# A nanobody against a pyridoxamine 5'-phosphate oxidase domain protein

The starting design is a 119-residue nanobody that sits against both ends of its target's chain. The target is the pyridoxamine 5'-phosphate oxidase N-terminal domain-containing protein of an Omnitrophica bacterium. All structures and binding effects here are computed, not measured.

Target: MNLPLAVANFLKRQSFVIVSTLDEKGRIHSSAKGIVSIDEKGNIYIIDLYKKKTFKNLQNNRTISITAVDEKRFLGFSVKGKAKIVEKKDIPEIVIKEWDKKVVERISKRLIRHVQDQKENLLHPEAKFPLPEYLIVVEPQELVDLSPQELRKV

Starting nanobody: QVQLVESGGGLVQAGGSLRLSCAASGSISNGFRMGWYRQAPGKQRELVAAIYENDFITYADSVKGRFTISRDNAKNTVYLQMNSLKPGDTAVYYCNLERFGEEDVDDYWGQGTQVTVSS

Predicted starting complex, target first:
């Protein structure tokens, strides 16, 4: 399906999303992961730093759900689709650059707040970040709007 | 700043039809959801239908198959065609616009238009 830009913008703003997959017995496994980017077709790019339960589940069952909520605004979306695993060696350079930008932005925002409270002239360190182990590419198939069906009187 | 202007409400007999309109004035980004909520006396305001910038649509279960939401991009206007109206559809209908920017979400509401369905 074609993911609305509204939903893509919402998902990209989240610090993390809940990624849900199915194990070999059909039980749900959920974990928190960051979205790297969403392309013009609505494909959702998620880098995973470890080959653990999510990786194992996706090798056997491509069914995936991406869920995020913003409790302050009572907004939420769930995207259901199919996942494709891309091995470390095959991750496109542009996706790695987008990941690096997001890591740098997160560190920079924390450092800027520290400078505003305490000191000036903090440099962004060349910190060693965990290397991505694989990429999850999600093709959206269904969008669920999780916004409340009922609202309090304004 | 966005202003929402609603029209098309009124009194109709059960089984009849009405068409609501909501025109948005001002700047609208490409990422938005626009639609309708309704509030009956003594009840909470509830979602009726919404349409996204790419024409993705969601409906409340209670109106599926009877109501149709659509939009005219050139006029920044959203329409709600309400068919097979029931007394239970009686409510004030509010237009809603949510803009999903890169940093924040802006939320706008119309003044409301009364829909009354007589049995």
């Amino acid at each position: 399906m074609n993911l609305p830009l509204a939903v893509a913008n919402f998902l990209k703003r989240q610090s993390f999303v809940i990624v849900s997959t199915l194990d070999e017995k059909g039980r749900i496994h959920s974990s928190a992961k960051g979205i790297v980017s969403i392309d013009e077709k609505g494909n959702i790019y998620i880098i995973d730093l470890y080959k653990k339960k999510t990786f194992k589940n996706l090798q056997n069952n491509r069914t995936i759900s991406i869920t995020a909520v913003d409790e302050k605004r009572f907004l939420g979306f769930s995207v259901k689709g199919k996942a494709k695993i891309v091995e470390k060696k095959d991750i496109p350079e542009i996706v790695i650059k987008e990941w690096d930008k997001k890591v740098v932005e997160r560190i920079s925002k924390r450092l800027i707040r520290h400078v505003q409270d305490q000191k000036e002239n903090l440099l962004h360190p060349e910190a060693k970040f965990p290397l991505p182990e694989y990429l999850i590419v999600v093709e959206p198939q269904e969008l669920v709007d999780l916004s409340p069906q009922e609202l309090r009187k304004v | 700043q966005v202003q929402l202007v609603e029209s098309g409400g009124g009194l109709v007999q059960a089984g009849g039809s009405l068409r609501l309109s909501c025109a948005a004035s001002g700047s609208i980004s490409n990422g938005f959801r626009m639609g309708w909520y309704r509030q009956a006396p003594g009840k909470q305001r509830e979602l009726v239908a919404a349409i996204y910038e790419n024409d993705f649509i969601t409906y409340a279960d209670s109106v599926k198959g009877r109501f149709t939401i659509s939009r005219d991009n050139a006029k920044n206007t959203v329409y709600l065609q309400m068919n097979s109206l029931k007394p239970g559809d009686t409510a004030v209908y509010y237009c809603n616009l949510e803009r999903f920017g890169e940093e924040d979400v802006d939320d706008y509401w119309g003044q409301g238009t009364q829909v009354t369905v007589s049995s």

Numbering is sequential along each chain, following no antibody scheme. In CDR2, Tyr52, Glu53, Asn54 and Phe56 surround target Pro4. Tyr52 also hydrogen-bonds to target Asp145, which forms a salt bridge with Arg33 of CDR1. In CDR3, Phe100 covers a hydrophobic patch, while Asp104 and Val105 engage target Arg73. The framework holds the target's C-terminal tail.

1. Relative to the starting design, G31E+Y52L+E103L makes the predicted interaction much weaker. No reliable binding pose emerges. Leucine cannot reproduce Tyr52's aromatic packing on target Pro4, Ala6 and Phe77 or its hydrogen bond to Asp145, although the two peripheral mutations may also contribute.

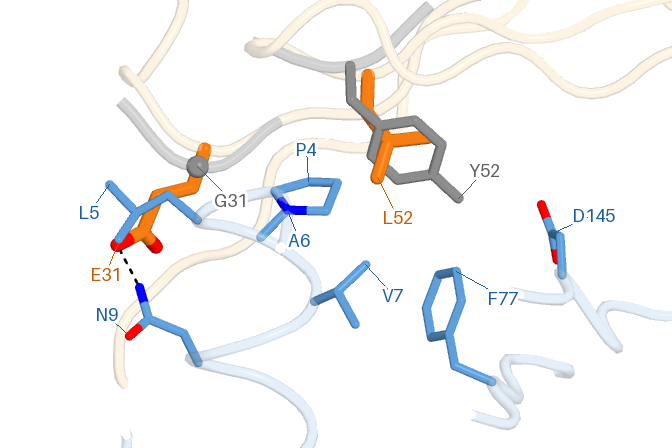
Y52L and G31E near target Pro4, Ala6 and Asp145, with old side chains gray, new ones orange and target residues blue. Each close-up shows one of several predicted models, with close polar atoms joined by dashes; some don't hold up in repeat predictions, and the text doesn't count them.

2. If we introduce Y52D+G101N, we can expect far looser binding. The complex cannot be modelled with confidence. Gly101 only grazes the target, so the likelier cause is aspartate 52, which removes the ring and would put a negative charge near target Asp145.

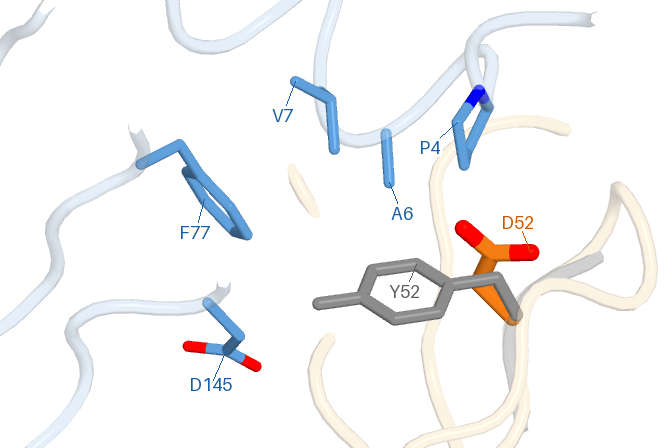
Y52D, overlaid on the earlier pose, near target Phe77 and Asp145.

3. In the calculations, Y52F+F56L+G101V appears to compromise binding severely. The mutant has no dependable pose. Phenylalanine keeps the ring at 52 but lacks the hydroxyl that reaches target Asp145, while leucine 56 offers less surface to target Met1, Pro4 and Leu143. The three mutations' effects cannot be separated.

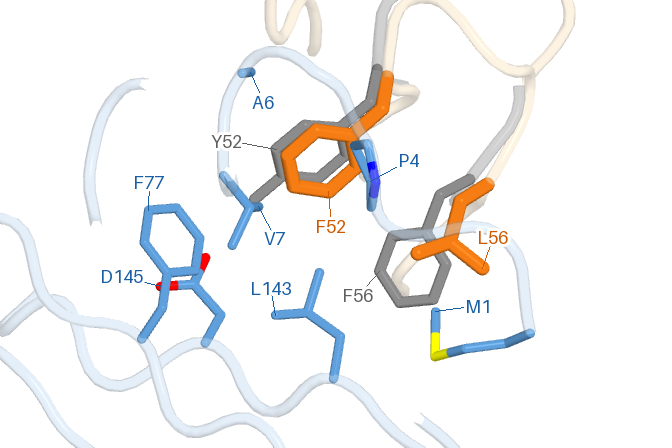
Y52F and F56L near target Met1, Pro4, Leu143 and Asp145.

4. Compared with the starting design, G101T makes the predicted interaction stronger. Threonine, like glycine, only brushes target Asn9 and Arg13, so contacts do not explain the gain; it may stiffen CDR3. This mutant becomes the current lead.

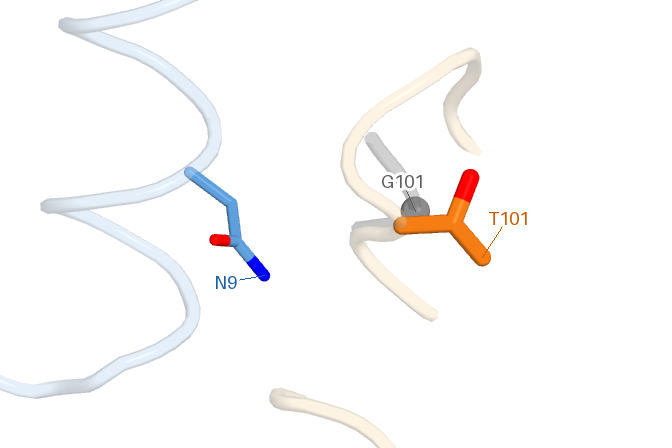
G101T beside target Asn9.

5. If we add F56Y, modelled binding holds about steady. The ring still rests on target Met1, Pro4 and Leu143, and tyrosine adds a hydrogen bond to the Leu143 backbone. However, the bonds from Arg33 to target Ser147 and from Tyr52 to target Asp145 disappear, plausibly cancelling the benefit. Phe56 stays.

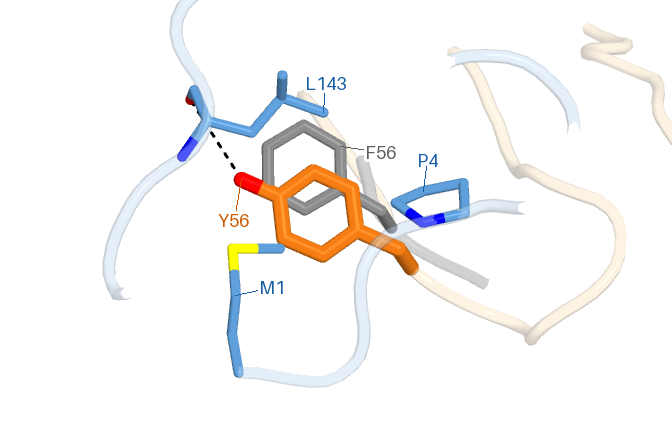
F56Y among target Met1, Pro4 and Leu143.

6. By prediction, T58H+D104G appears to boost binding. Histidine lies against target Asp145, which threonine scarcely reaches. Glycine 104 gives up the salt bridge to target Arg73 and merely skims Arg13. Elsewhere, Gln44 gains contact with target Glu150, and Tyr52 with target Val7. The added packing may outweigh the lost charge pair, and both mutations join the current lead.

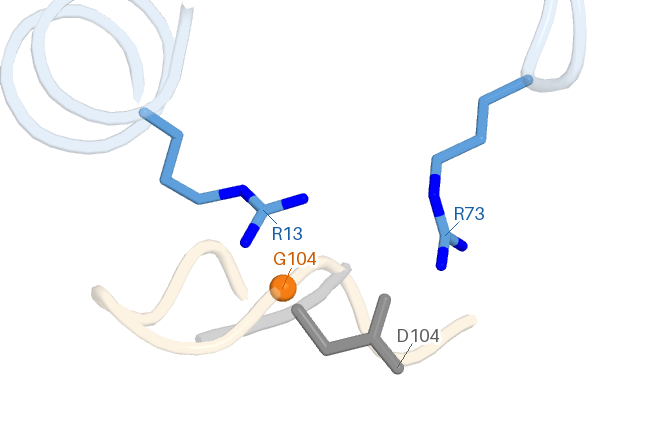
D104G near target Arg13 and Arg73.

7. Relative to the current lead, N54R makes the computed interaction much weaker. Asn54 hydrogen-bonds to the backbone of target Asn2 and leans on Pro4; with arginine, no credible pose remains. The long, charged side chain probably cannot reproduce this close fit.

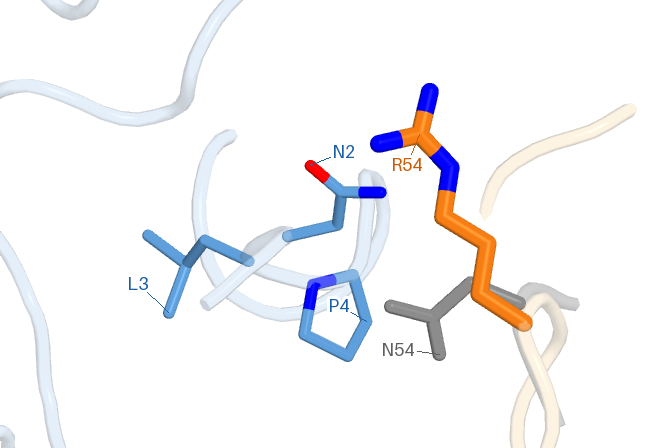
N54R beside target Asn2, Leu3 and Pro4.

8. If we introduce N54S, the prediction is far looser binding. The pose is again uncertain. Serine is small and polar, so excess bulk cannot explain both results. Asparagine's amide seems to have the particular reach and shape needed at target Asn2 and Pro4.

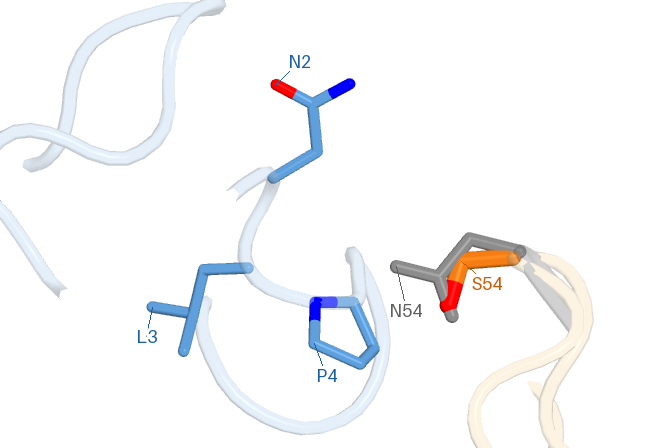
N54S beside target Asn2, Leu3 and Pro4.

9. As modelled, R33I+Y52T+F100K appears to impair binding greatly. No convincing pose is found. The mutations remove the salt bridge and hydrogen bond to target Asp145, and put a charge where Phe100 meets target Ala6, Phe10, Leu75 and Phe77. Any of these could be costly.

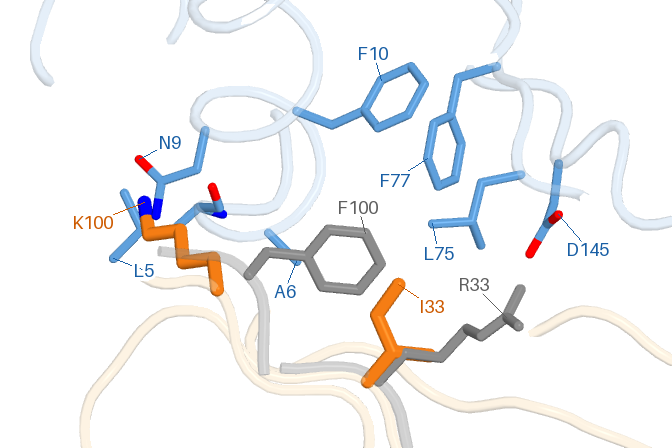
F100K and R33I, overlaid on the earlier pose, near target Phe10, Phe77 and Asp145.

10. Against the current lead, F32H+Y52R+G104L makes the predicted interaction far weaker. The nanobody cannot be placed reliably. Phe32 and Gly104 make only glancing contacts, so suspicion falls on arginine 52, whose charge seems ill suited to target Pro4, Ala6, Val7 and Phe77. The other mutations could also reshape their loops.

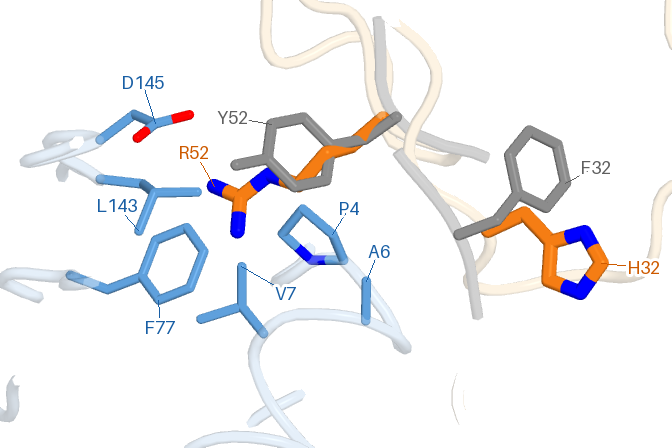
Y52R and F32H, overlaid on the earlier pose, near target Pro4, Ala6 and Phe77.

11. If we introduce F56Y into the current lead, now carrying T58H+D104G, we can expect looser binding. Tyrosine again bonds to the target Leu143 backbone, and Arg33 again loses target Ser147. This time Tyr52 also loses its packing on target Val7, and His58 on target Asp145. The trade probably costs more because it undoes recently gained contacts.

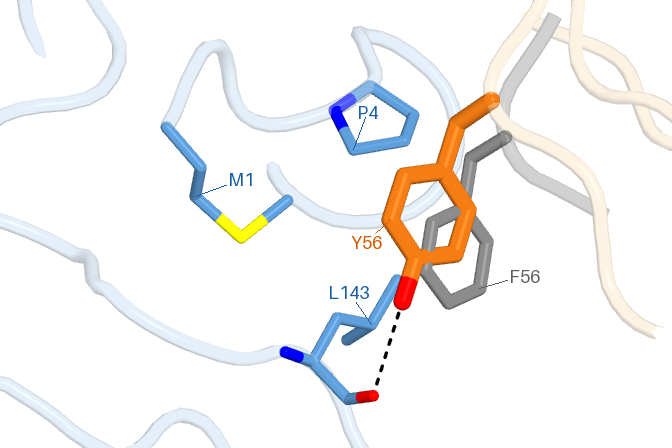
F56Y with target Met1, Pro4 and Leu143.

12. In the calculations, R33G+N54H+E98H appears to compromise binding severely. No trustworthy pose survives. Glycine cannot replace Arg33's bonds to target Asp145 and Ser147, and histidine replaces Asn54, already seen to be sensitive. The role of position 98, previously in faint contact with target Leu75, is unresolved.

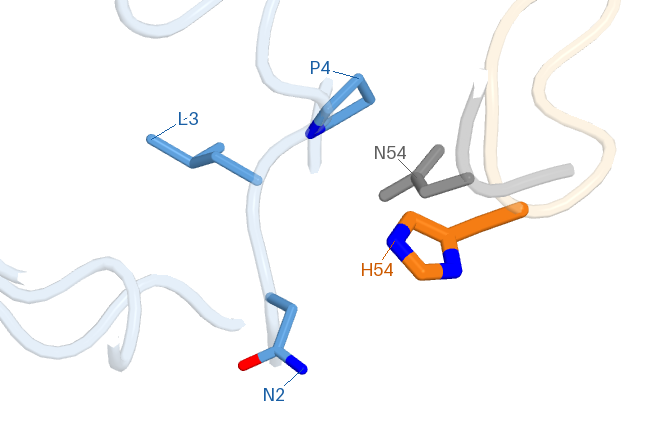
N54H beside target Asn2, Leu3 and Pro4.

13. Relative to the current lead, I57T+E98N+F100I makes the modelled interaction stronger. Isoleucine 100 relinquishes target Leu75 and Phe77 but lies along the helix at Ala6, Asn9 and Phe10, keeping its backbone bond to Asn9. Neutral Asn98 settles against target Leu75, perhaps suiting that nonpolar neighbour better than glutamate. Position 57 makes no lasting contact either way. All three mutations are carried forward, sharing the credit.

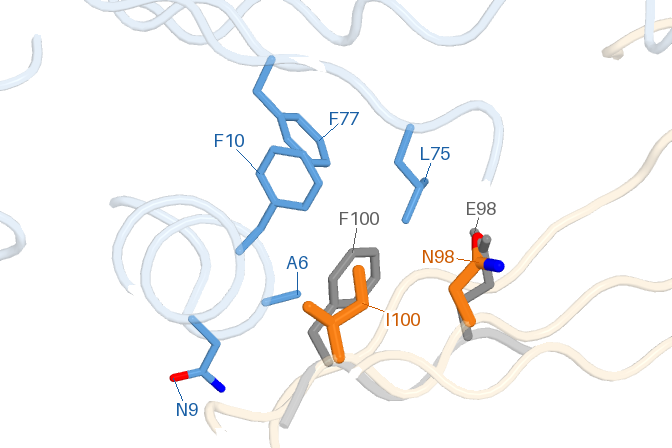
F100I and E98N near target Ala6, Asn9, Phe10 and Leu75.

14. If we add I100V+V105E, predicted binding loosens. Valine 100 keeps isoleucine's partners with a smaller side chain. Glutamate 105 gains a salt bridge to target Arg73, but loses packing on Leu75 and approaches the target's negatively charged Asp70. Repulsion and reduced hydrophobic contact may outweigh the new bridge.

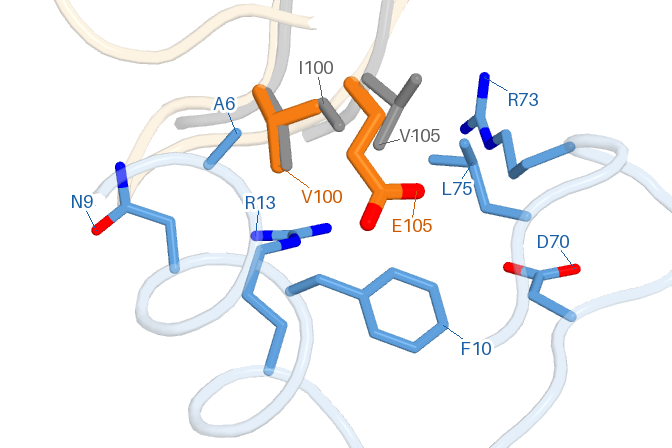
I100V and V105E near target Phe10, Asp70, Arg73 and Leu75.

15. By prediction, Y52L+N54I appears to weaken binding greatly. The mutant lacks a well-defined pose. Neither aliphatic side chain can supply the former hydrogen bonds to target Asp145 and Asn2, suggesting that hydrophobicity alone is insufficient around target Pro4.

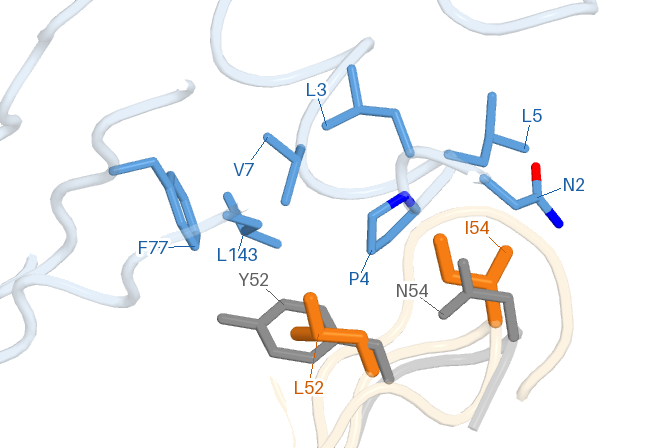
Y52L and N54I, overlaid on the earlier pose, near target Asn2, Pro4 and Phe77.

The best design is mutant 13, which carries I57T+T58H+E98N+F100I+G101T+D104G and is predicted to bind far better than the start.

Final nanobody: QVQLVESGGGLVQAGGSLRLSCAASGSISNGFRMGWYRQAPGKQRELVAAIYENDFTHYADSVKGRFTISRDNAKNTVYLQMNSLKPGDTAVYYCNLNRITEEGVDDYWGQGTQVTVSS

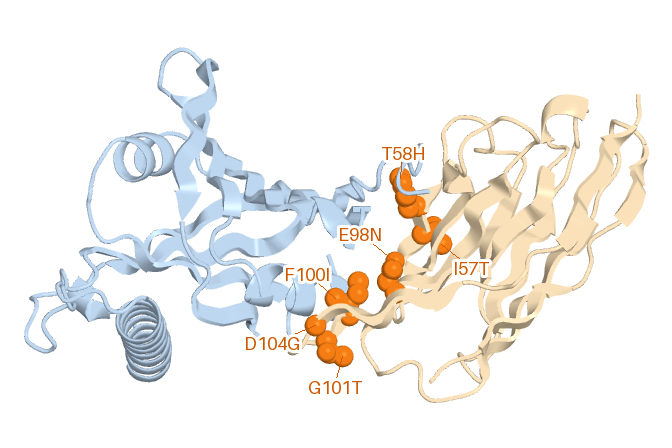
The final complex, with the target pale blue, the nanobody pale orange and mutated side chains as orange spheres.

The predictions favor a binder that surrounds target Pro4 with Tyr52, Glu53, Asn54 and Phe56, combining aromatic packing with well-placed hydrogen bonds. The evidence is most direct for asparagine at 54; every mutant lacking Tyr52 also fares badly, though each carries other mutations. Arg33 and His58 complement target Asp145, while framework Tyr37 and Trp109 meet target Leu151 and the backbones of Arg45 and Leu47 pair with the tail.

In CDR3, the predictions favor threonine at 101 and the combination of neutral Asn98 with hydrophobic Ile100 and Val105; in the final design, Glu102 also forms a salt bridge with target Lys12. They argue against replacing Asn54 or adding a hydroxyl at 56 and, less directly, against removing Arg33 or placing charges at 52, 100 or 105.